Client: The target is a carboxymuconolactone decarboxylase family protein: MTVDFTDQLDPTAKKEFHRRYYQSWSSFWKDLKYLLSNRSQIKTAMSSPQLNPAFRERLMLAVTEVNLCRYCRTFHVGQARQAGISIEEITVYLKGIIPVEVPDEQKLAVCYAKHWAETNSQPDPDYIDQVKETYGDDGFKAINMVLRMITMGNLLGNTWDYLLFKISFGQWGQ

The starting minibinder is: DYFYFNFGGDDEDKDEARRQFIFVFLNGLEKALENLKNPKVVFEYLFIGLMFLLFYLIYFFDDE

Folding the sequences together gives this model.
Amino acid sequence: MTVDFTDQLDPTAKKEFHRRYYQSWSSFWKDLKYLLSNRSQIKTAMSSPQLNPAFRERLMLAVTEVNLCRYCRTFHVGQARQAGISIEEITVYLKGIIPVEVPDEQKLAVCYAKHWAETNSQPDPDYIDQVKETYGDDGFKAINMVLRMITMGNLLGNTWDYLLFKISFGQWGQ
Amino acid sequence: DYFYFNFGGDDEDKDEARRQFIFVFLNGLEKALENLKNPKVVFEYLFIGLMFLLFYLIYFFDDE
């Protein structure tokens, strides 16, 4: 049993922060070091002909709607629109669902992105194998880099919201 | 109407992406300044700016 003394003193403090965030500085530093050490792979992924802009934004929306980063949602809804993704498709992502509008060749990767987020970046090996088989080793590396970038962004946004939540006694950050 | 960030393509596309990153950062700063009396809004825009700076450095730092 875990008892939060603050929750007992303030009825509104019974609110809890449920989104995934960086719980330690070392976790953030590990994610940052990985991206900085692999900048060439980031550039390759973001210029990959296989991962066109709409495909990348679909991956990012799928991850963002598991982690529920408010800032990332607003930004990537806009980016998805600019990449040609319809409002109808985007609305389905915002419900936490993978839309039927996703092109058939992208569906495995978009579902994988949701799975990757739901497993806290520890996906099932069978799923990894399927993505590698479908998109090749280079395609998998590109997809992986996109997922790591959006995940760091999601967790930073949620960490910021967690801090706002704590300093405001539950009034901000939700 | 959001700007699209094109991280691939030729040098002109990358220059456009840099300009769009800077535009979004400056717009966030302007909105924070317009809302100085509301500390919640200021903190939220400050974070957005810091996130754009972080990803700008990750992606573009060695391209100069």

Consultant: Every structure and binding outcome here is a computed prediction, not an experimental measurement.

Client: Are the binder mutations K40E and F61L tolerated without loss of affinity?

Consultant: Lys40 is in helix 2 and Phe61 in a loop, with contacts unknown because the starting design cannot be reliably placed on the target. The pair is tolerated, with predicted affinity about unchanged. Placement stays uncertain, and the starting design remains our reference, the best so far.

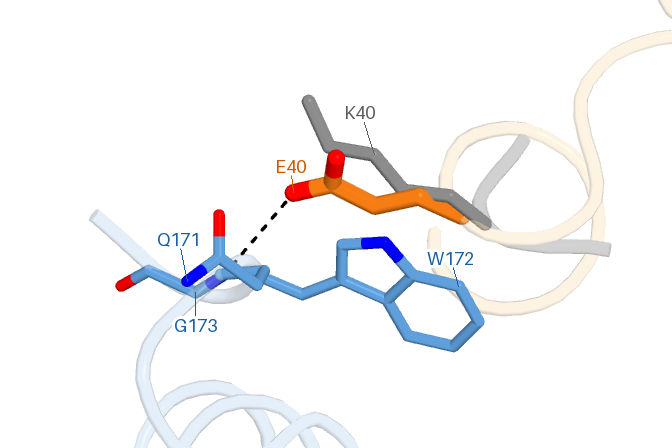
K40E near target Gln171, Trp172 and Gly173, with the old side chain gray, the new one orange and target residues blue. Only one of the repeated predictions is pictured each time, with dashes for its possible hydrogen bonds; some don't hold up in repeat predictions, and the text doesn't count them.

Client: Choose one label for L54F with Y59F: beneficial, detrimental or neutral.

Consultant: Neither Leu54 nor Tyr59, in binder helix 2, has assignable contacts. The prediction is detrimental. This candidate also lacks a dependable pose, so no structural explanation is available.

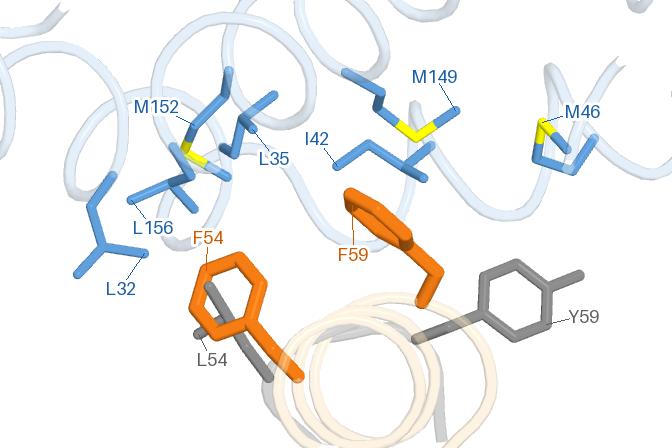
Y59F and L54F with target residues including Leu35, Ile42, Met46 and Met149.

Client: Do F3Q, F43Y and Y59F strengthen or weaken the complex?

Consultant: The binder's loop residue Phe3 and helix 2 residues Phe43 and Tyr59 have no known partners. The mutations weaken the modelled complex. With the pose still unresolved, I cannot say why.

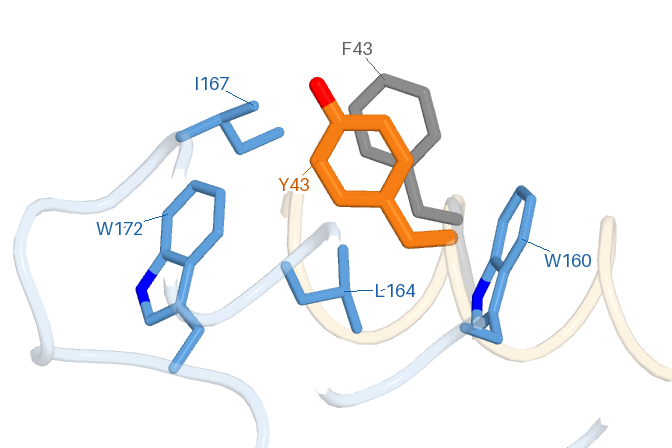
F43Y beside target Trp160, Leu164, Ile167 and Trp172.

Client: Are K40E, F43L and L57I tolerated?

Consultant: All lie in binder helix 2, whose contacts are undefined in the reference. Yes, and predicted affinity even improves, making this the new reference. Glu40 rests against target Trp172 and hydrogen-bonds to the backbone of target Gly173. Leu43 meets target Trp160 and Leu164, with a backbone hydrogen bond to the former, while Ile57 grazes target Arg39. Leucine may fit that hydrophobic patch better than phenylalanine, but no mutation earns the credit alone.

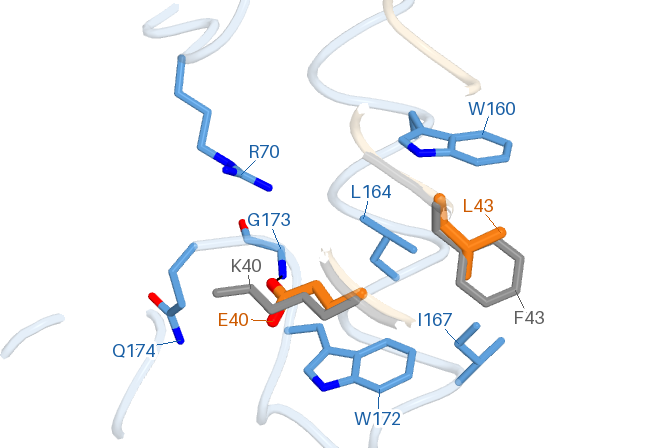
F43L and K40E with target residues including Trp160, Leu164, Trp172 and Gly173.

Client: Which label fits F5I with F7W?

Consultant: In the binder's opening loop, Phe5 contacts target Phe75 and Gln79, and Phe7 contacts target Met46. The pair is predicted to be beneficial and is carried forward. Ile5 still touches Phe75 and makes a backbone hydrogen bond to Gln79. Trp7 spans target Met46 and Met149, and binder Tyr4 gains packing against target Glu57 and Gln79. The whole loop may be better seated.

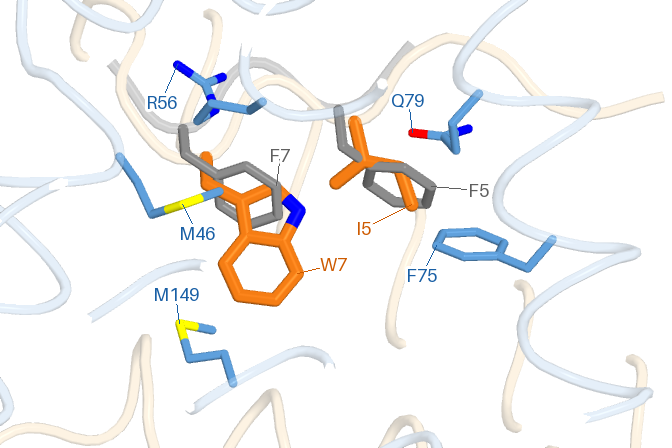
F5I and F7W with target Met46, Arg56, Phe75, Gln79 and Met149.

Client: Do Y4W and G8V strengthen or weaken the complex?

Consultant: In that loop, Tyr4 lies against target Pro53, Glu57, Gln79, Gln82 and Ala83 and hydrogen-bonds to target Arg56. Gly8 skims target Met46 and Ser47. The predicted complex weakens, so the reference stands. Trp4 keeps only Gln79, Gln82 and Ala83, Val8 finds no lasting partner, and binder Tyr2 and Phe3 lose contacts. Losing tyrosine's hydroxyl or glycine's flexibility could unsettle the loop.

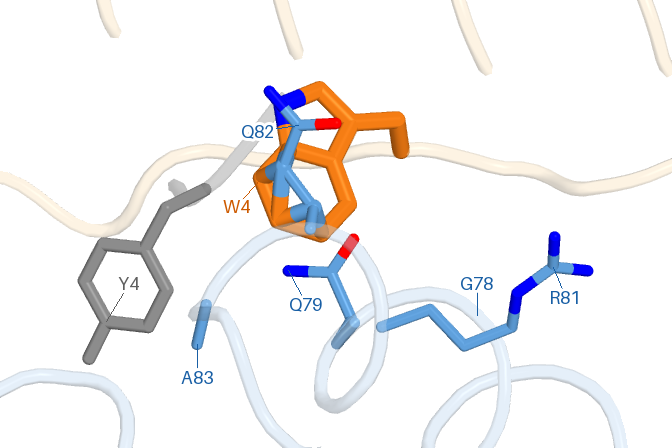
Y4W near target Gln79, Gln82 and Ala83, with the old binder laid onto the new pose.

Client: Can the binder take W7F and Y59R without losing affinity?

Consultant: Its loop Trp7 touches target Met46 and Met149, and its helix 2 Tyr59 touches target Ile42, Lys43 and Met46. No, predicted affinity falls, and the pose becomes unreliable. Phe7 allows a defined pose in an earlier reference, so I suspect Arg59, which would bring positive charge to a largely hydrophobic patch beside a lysine.

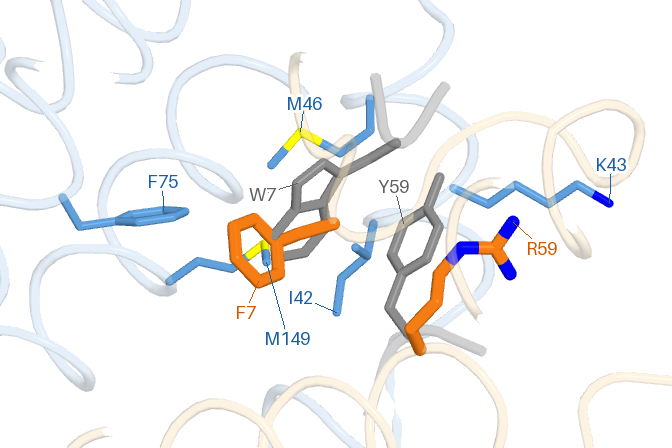
Y59R and W7F with target Ile42, Lys43, Met46, Phe75 and Met149.

Client: Is L43F with F61P beneficial, detrimental or neutral?

Consultant: Leu43 in helix 2 contacts target Trp160 and Leu164, while loop Phe61 makes a backbone hydrogen bond to target Arg39. The computed effect is detrimental. Phe43 adds target Trp172, and Pro61 leans on target Arg39 and Lys43 but loses the hydrogen bond. Proline's constrained backbone or phenylalanine's bulk may outweigh the added packing.

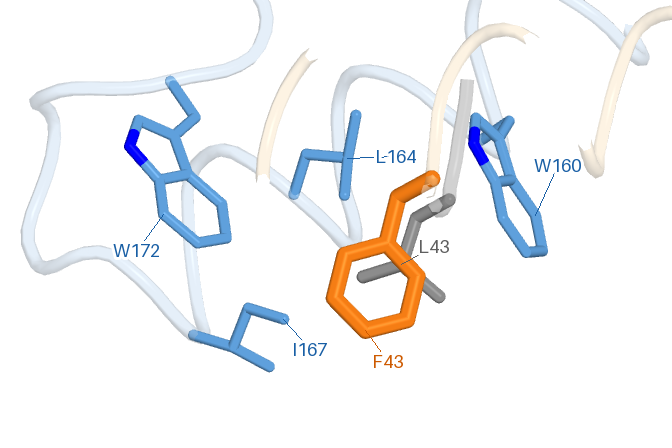
L43F beside target Trp160, Leu164, Ile167 and Trp172.

Client: What do W7I, Y59Q and D63R do to the complex?

Consultant: Binder Trp7 and Tyr59 share the patch around target Met46, while Asp63, in the tail, brushes target Arg39. The mutations greatly weaken the predicted complex, leaving no trustworthy pose. As with Arg59, a polar replacement for the ring may suit that patch poorly, though the other mutations could contribute.

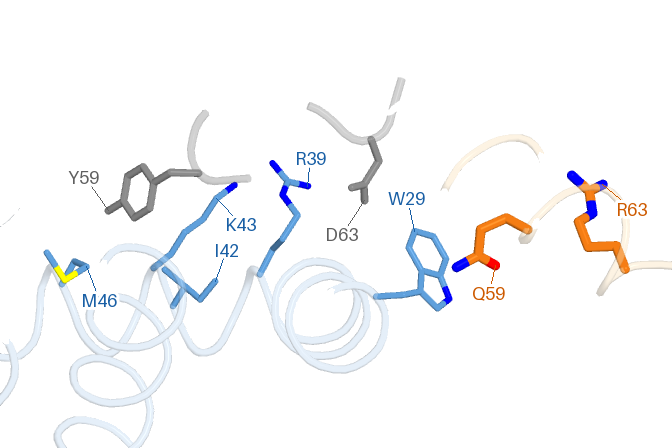
Y59Q and D63R near target Arg39, Ile42, Lys43 and Met46, with the candidate laid onto the earlier design's pose.

Client: Are G28N and G49A tolerated?

Consultant: Neither Gly28 in binder helix 1 nor Gly49 in helix 2 consistently touches the target. Yes, and predicted affinity even rises, so both join the reference. Asn28 and Ala49 make no steady contact either. Replacing flexible glycines may stabilize the helices, but the interface offers no explanation.

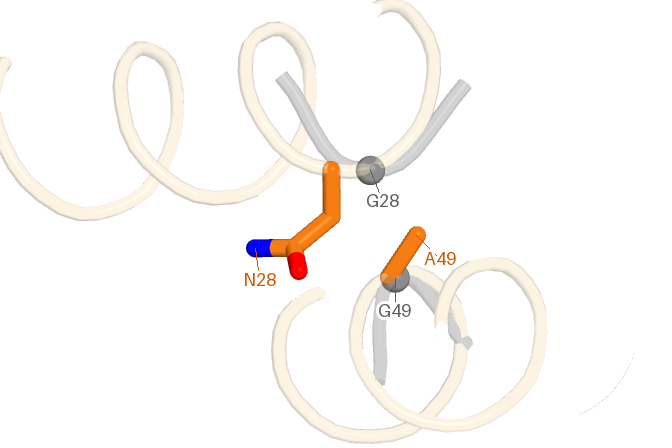
G28N and G49A, with no target residue close enough to draw.

Client: How would you label F21V with Y59F?

Consultant: Phe21 in helix 1 has no regular target partner, while Tyr59 sits against target Ile42, Lys43 and Met46. The pair is predicted to be detrimental and is dropped. Val21 stays unengaged, and Phe59 trades Lys43 for target Met149, which binder Trp7 and Phe55 no longer touch. That rearrangement, or poorer internal packing around Val21, might be responsible.

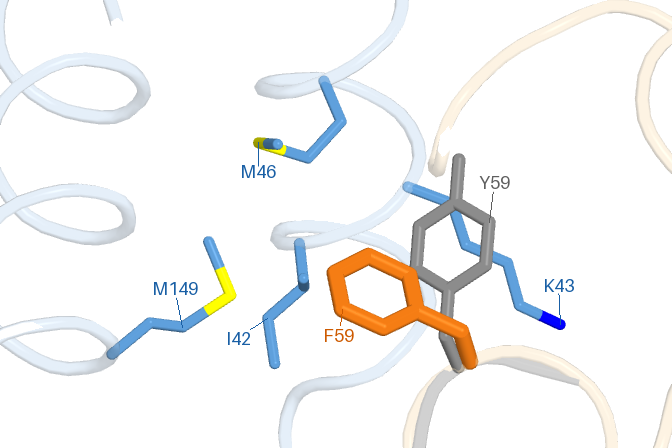
Y59F with target Ile42, Lys43, Met46 and Met149.

Client: Do F52H and F55L strengthen or weaken the complex?

Consultant: In helix 2, Phe52 meets target Phe75, and Phe55 covers target Met149, Met152 and Gly153. They do neither in the prediction, and the reference stays. His52 preserves the Phe75 contact, plausibly because it is also a flat ring. Leu55 disengages and binder Phe3 and Tyr4 lose some interactions, so the contacts do not explain the even result.

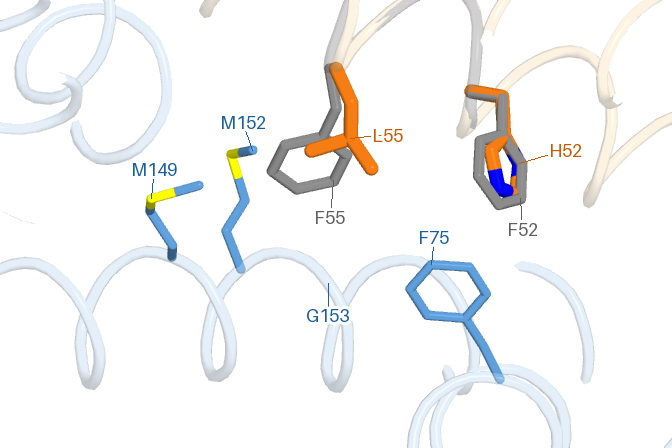
F55L and F52H with target Phe75, Met149, Met152 and Gly153.

Client: Does affinity survive K14R and N27D?

Consultant: Lys14 and Asn27, in binder helix 1, have no persistent target contacts. Yes, computed affinity even improves, and this becomes the reference. Arg14 reaches target Lys43 despite their like charges, while Asp27 stays off the interface. The added packing or an effect within the helix may help, but the cause is unclear.

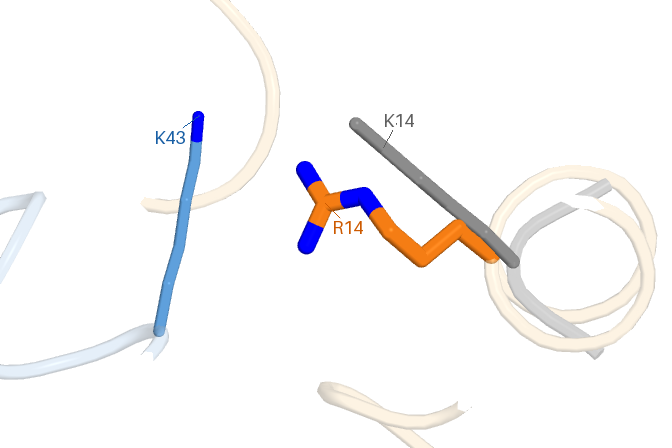
K14R beside target Lys43.

Client: Choose a label for E40D with F60E.

Consultant: In helix 2, Glu40 touches target Trp172 and hydrogen-bonds to the backbone of target Gly173, while Phe60 just reaches target Arg39. The predicted label is detrimental. Asp40 keeps Trp172 but loses the bond, perhaps because it is shorter, and Glu60 forms no steady contact. Binder Phe47 and Met51 also leave target Leu156, suggesting a shifted helix.

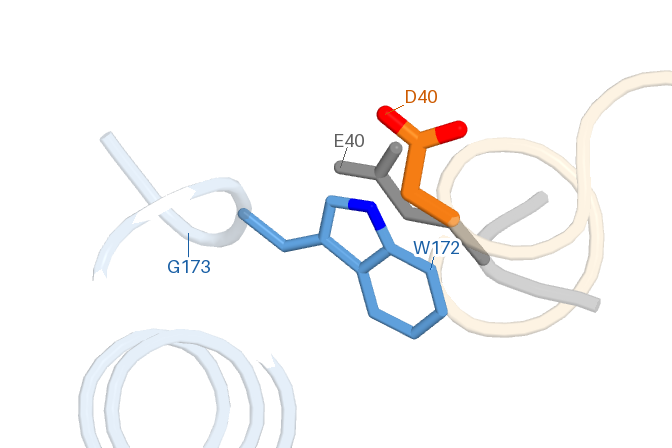
E40D beside target Trp172 and Gly173.

Client: Is the complex stronger or weaker with W7P, K37G and F61L?

Consultant: All are in binder loops: Trp7 touches target Met46, Lys37 has no steady partner, and Phe61 grazes target Arg39. The modelled complex is stronger, and all three are kept. Pro7 and Leu61 preserve those contacts, and Gly37 adds none. Binder Asn6 gains a hydrogen bond to target Arg56, and binder Ile57 a backbone one to Arg39. Altered loop geometry may position these neighbors better.

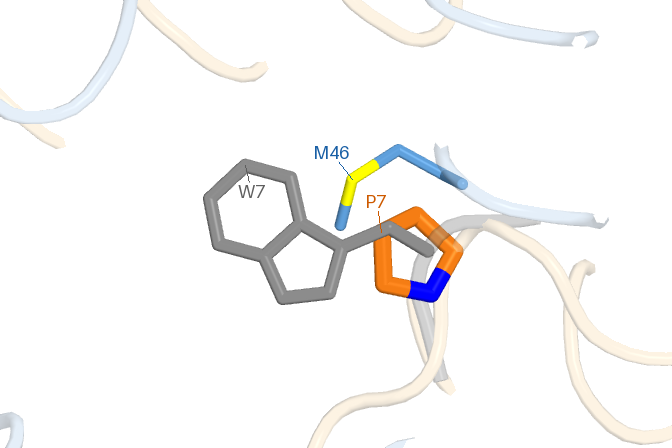
W7P beside target Met46.

Client: Are N38D, V42S and L46I tolerated?

Consultant: The binder's loop Asn38 and helix 2 Val42 and Leu46 make no sustained target contact. Yes, with predicted affinity about unchanged, so they are not adopted. Only Ile46 reaches the target, brushing Trp160, which suggests these positions are peripheral.

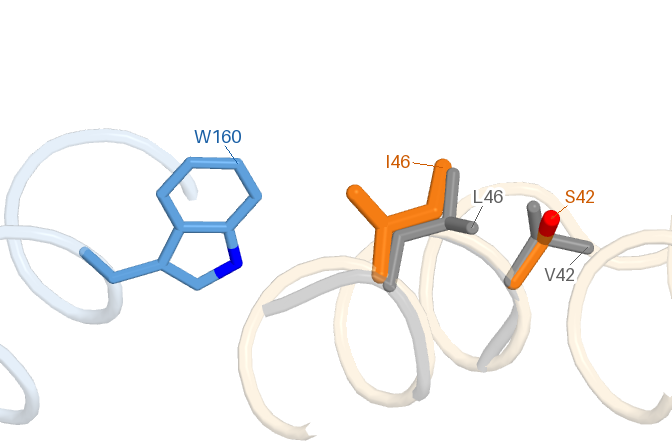
L46I and V42S near target Trp160.

Client: Which label suits I48P with Y59F?

Consultant: In helix 2, Ile48 contacts target Tyr71, and Tyr59 now contacts target Ile42, Met46 and Met149. The prediction is neutral, and the reference holds. Both replacements keep those partners, although proline usually strains a helix. Tyr59's hydroxyl seems dispensable here, so the earlier setbacks involving Y59F may reflect its companion mutations or background.

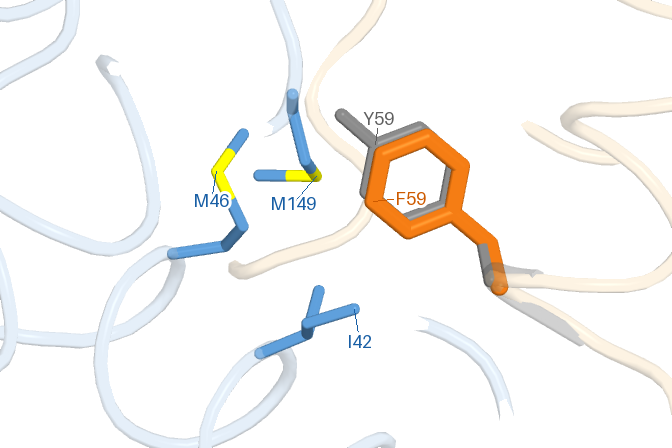
Y59F with target Ile42, Met46 and Met149.

Client: Do E40I and I58F strengthen or weaken the complex?

Consultant: In helix 2, Glu40 rests on target Trp172, while Ile58 touches target Leu35 and makes a backbone hydrogen bond to target Arg39. They weaken the predicted complex severely. Those contacts persist and Phe58 adds packing with target Leu36, Arg39 and Met149, but binder Tyr2 and Tyr4 lose contacts. The larger ring may displace the binder, or losing glutamate may be costly.

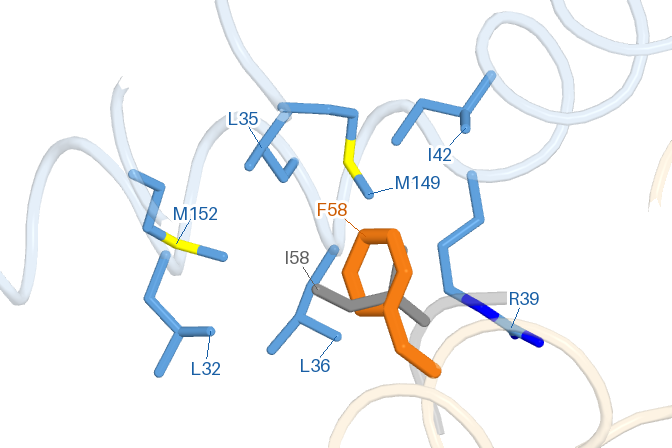
I58F with target residues including Leu35, Leu36, Arg39 and Met149.

Client: Are I5H and F52M tolerated without loss of affinity?

Consultant: Loop Ile5 and helix 2 Phe52 both touch target Phe75, and Ile5 also packs against target Gln79 and makes a backbone hydrogen bond to it. No, predicted affinity drops sharply. Met52 retains Phe75, but His5 loses steady contact, and binder Tyr2, Phe3 and Tyr4 each lose an interaction. The more polar histidine probably unseats the loop, though its effect is not isolated.

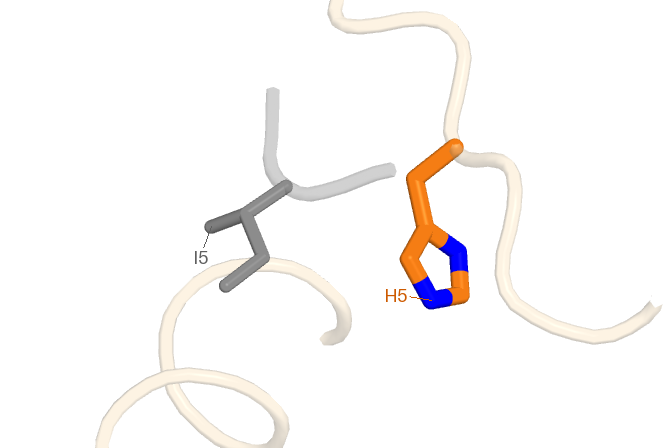
I5H with the old binder laid onto the new pose and no target residue close enough to draw.

Client: Which design is best overall?

Consultant: The reference carrying F5I, F7P, K14R, N27D, G28N, K37G, K40E, F43L, G49A, L57I and F61L. It is predicted to bind far better than the start, with a confidently modelled interface: DYFYINPGGDDEDRDEARRQFIFVFLDNLEKALENLGNPEVVLEYLFIALMFLLFYIIYFLDDE

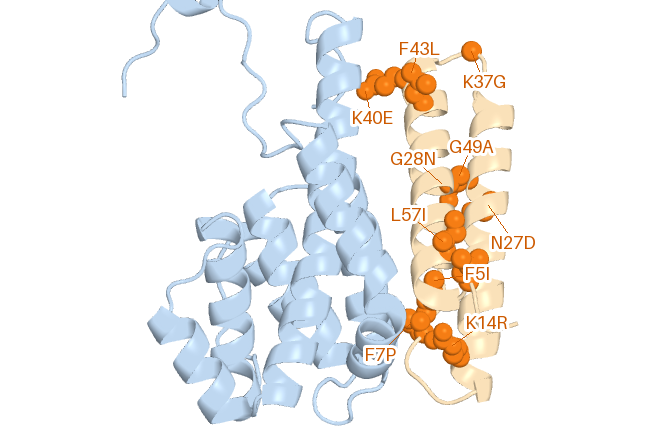
The whole final complex, with the target pale blue, the binder pale orange and side chains that differ from the start as orange spheres.

Client: What does this target want from a binder?

Consultant: The predictions favor a well-seated opening loop beside a largely hydrophobic helix. In the loop, Tyr4 combines ring packing with hydrogen bonds to target Arg56 and Glu57, nonpolar Ile5 meets target Phe75 and Gln79, and compact Pro7 suffices at target Met46.

Along helix 2, they favor Glu40 at target Trp172, aliphatic Leu43 at target Trp160 and Leu164, Ile58 at target Leu35, and an aromatic residue 59 against target Ile42, Met46 and Met149. Binder Phe47 and Met51 cover target Leu156. Binder Asp1, Glu44 and Asp62 form salt bridges with target Arg81, Arg70 and Arg39, respectively, although no candidate varies them.

Candidates with Trp4, His5, Asp40 or Ile40, Phe43 or Phe58, or Arg59 or Gln59 in the binder fare worse in the predictions, always alongside other mutations, so each is a caution rather than a rule. Above all, the predictions disfavor gaining local contacts through extra bulk while the opening loop loses its own.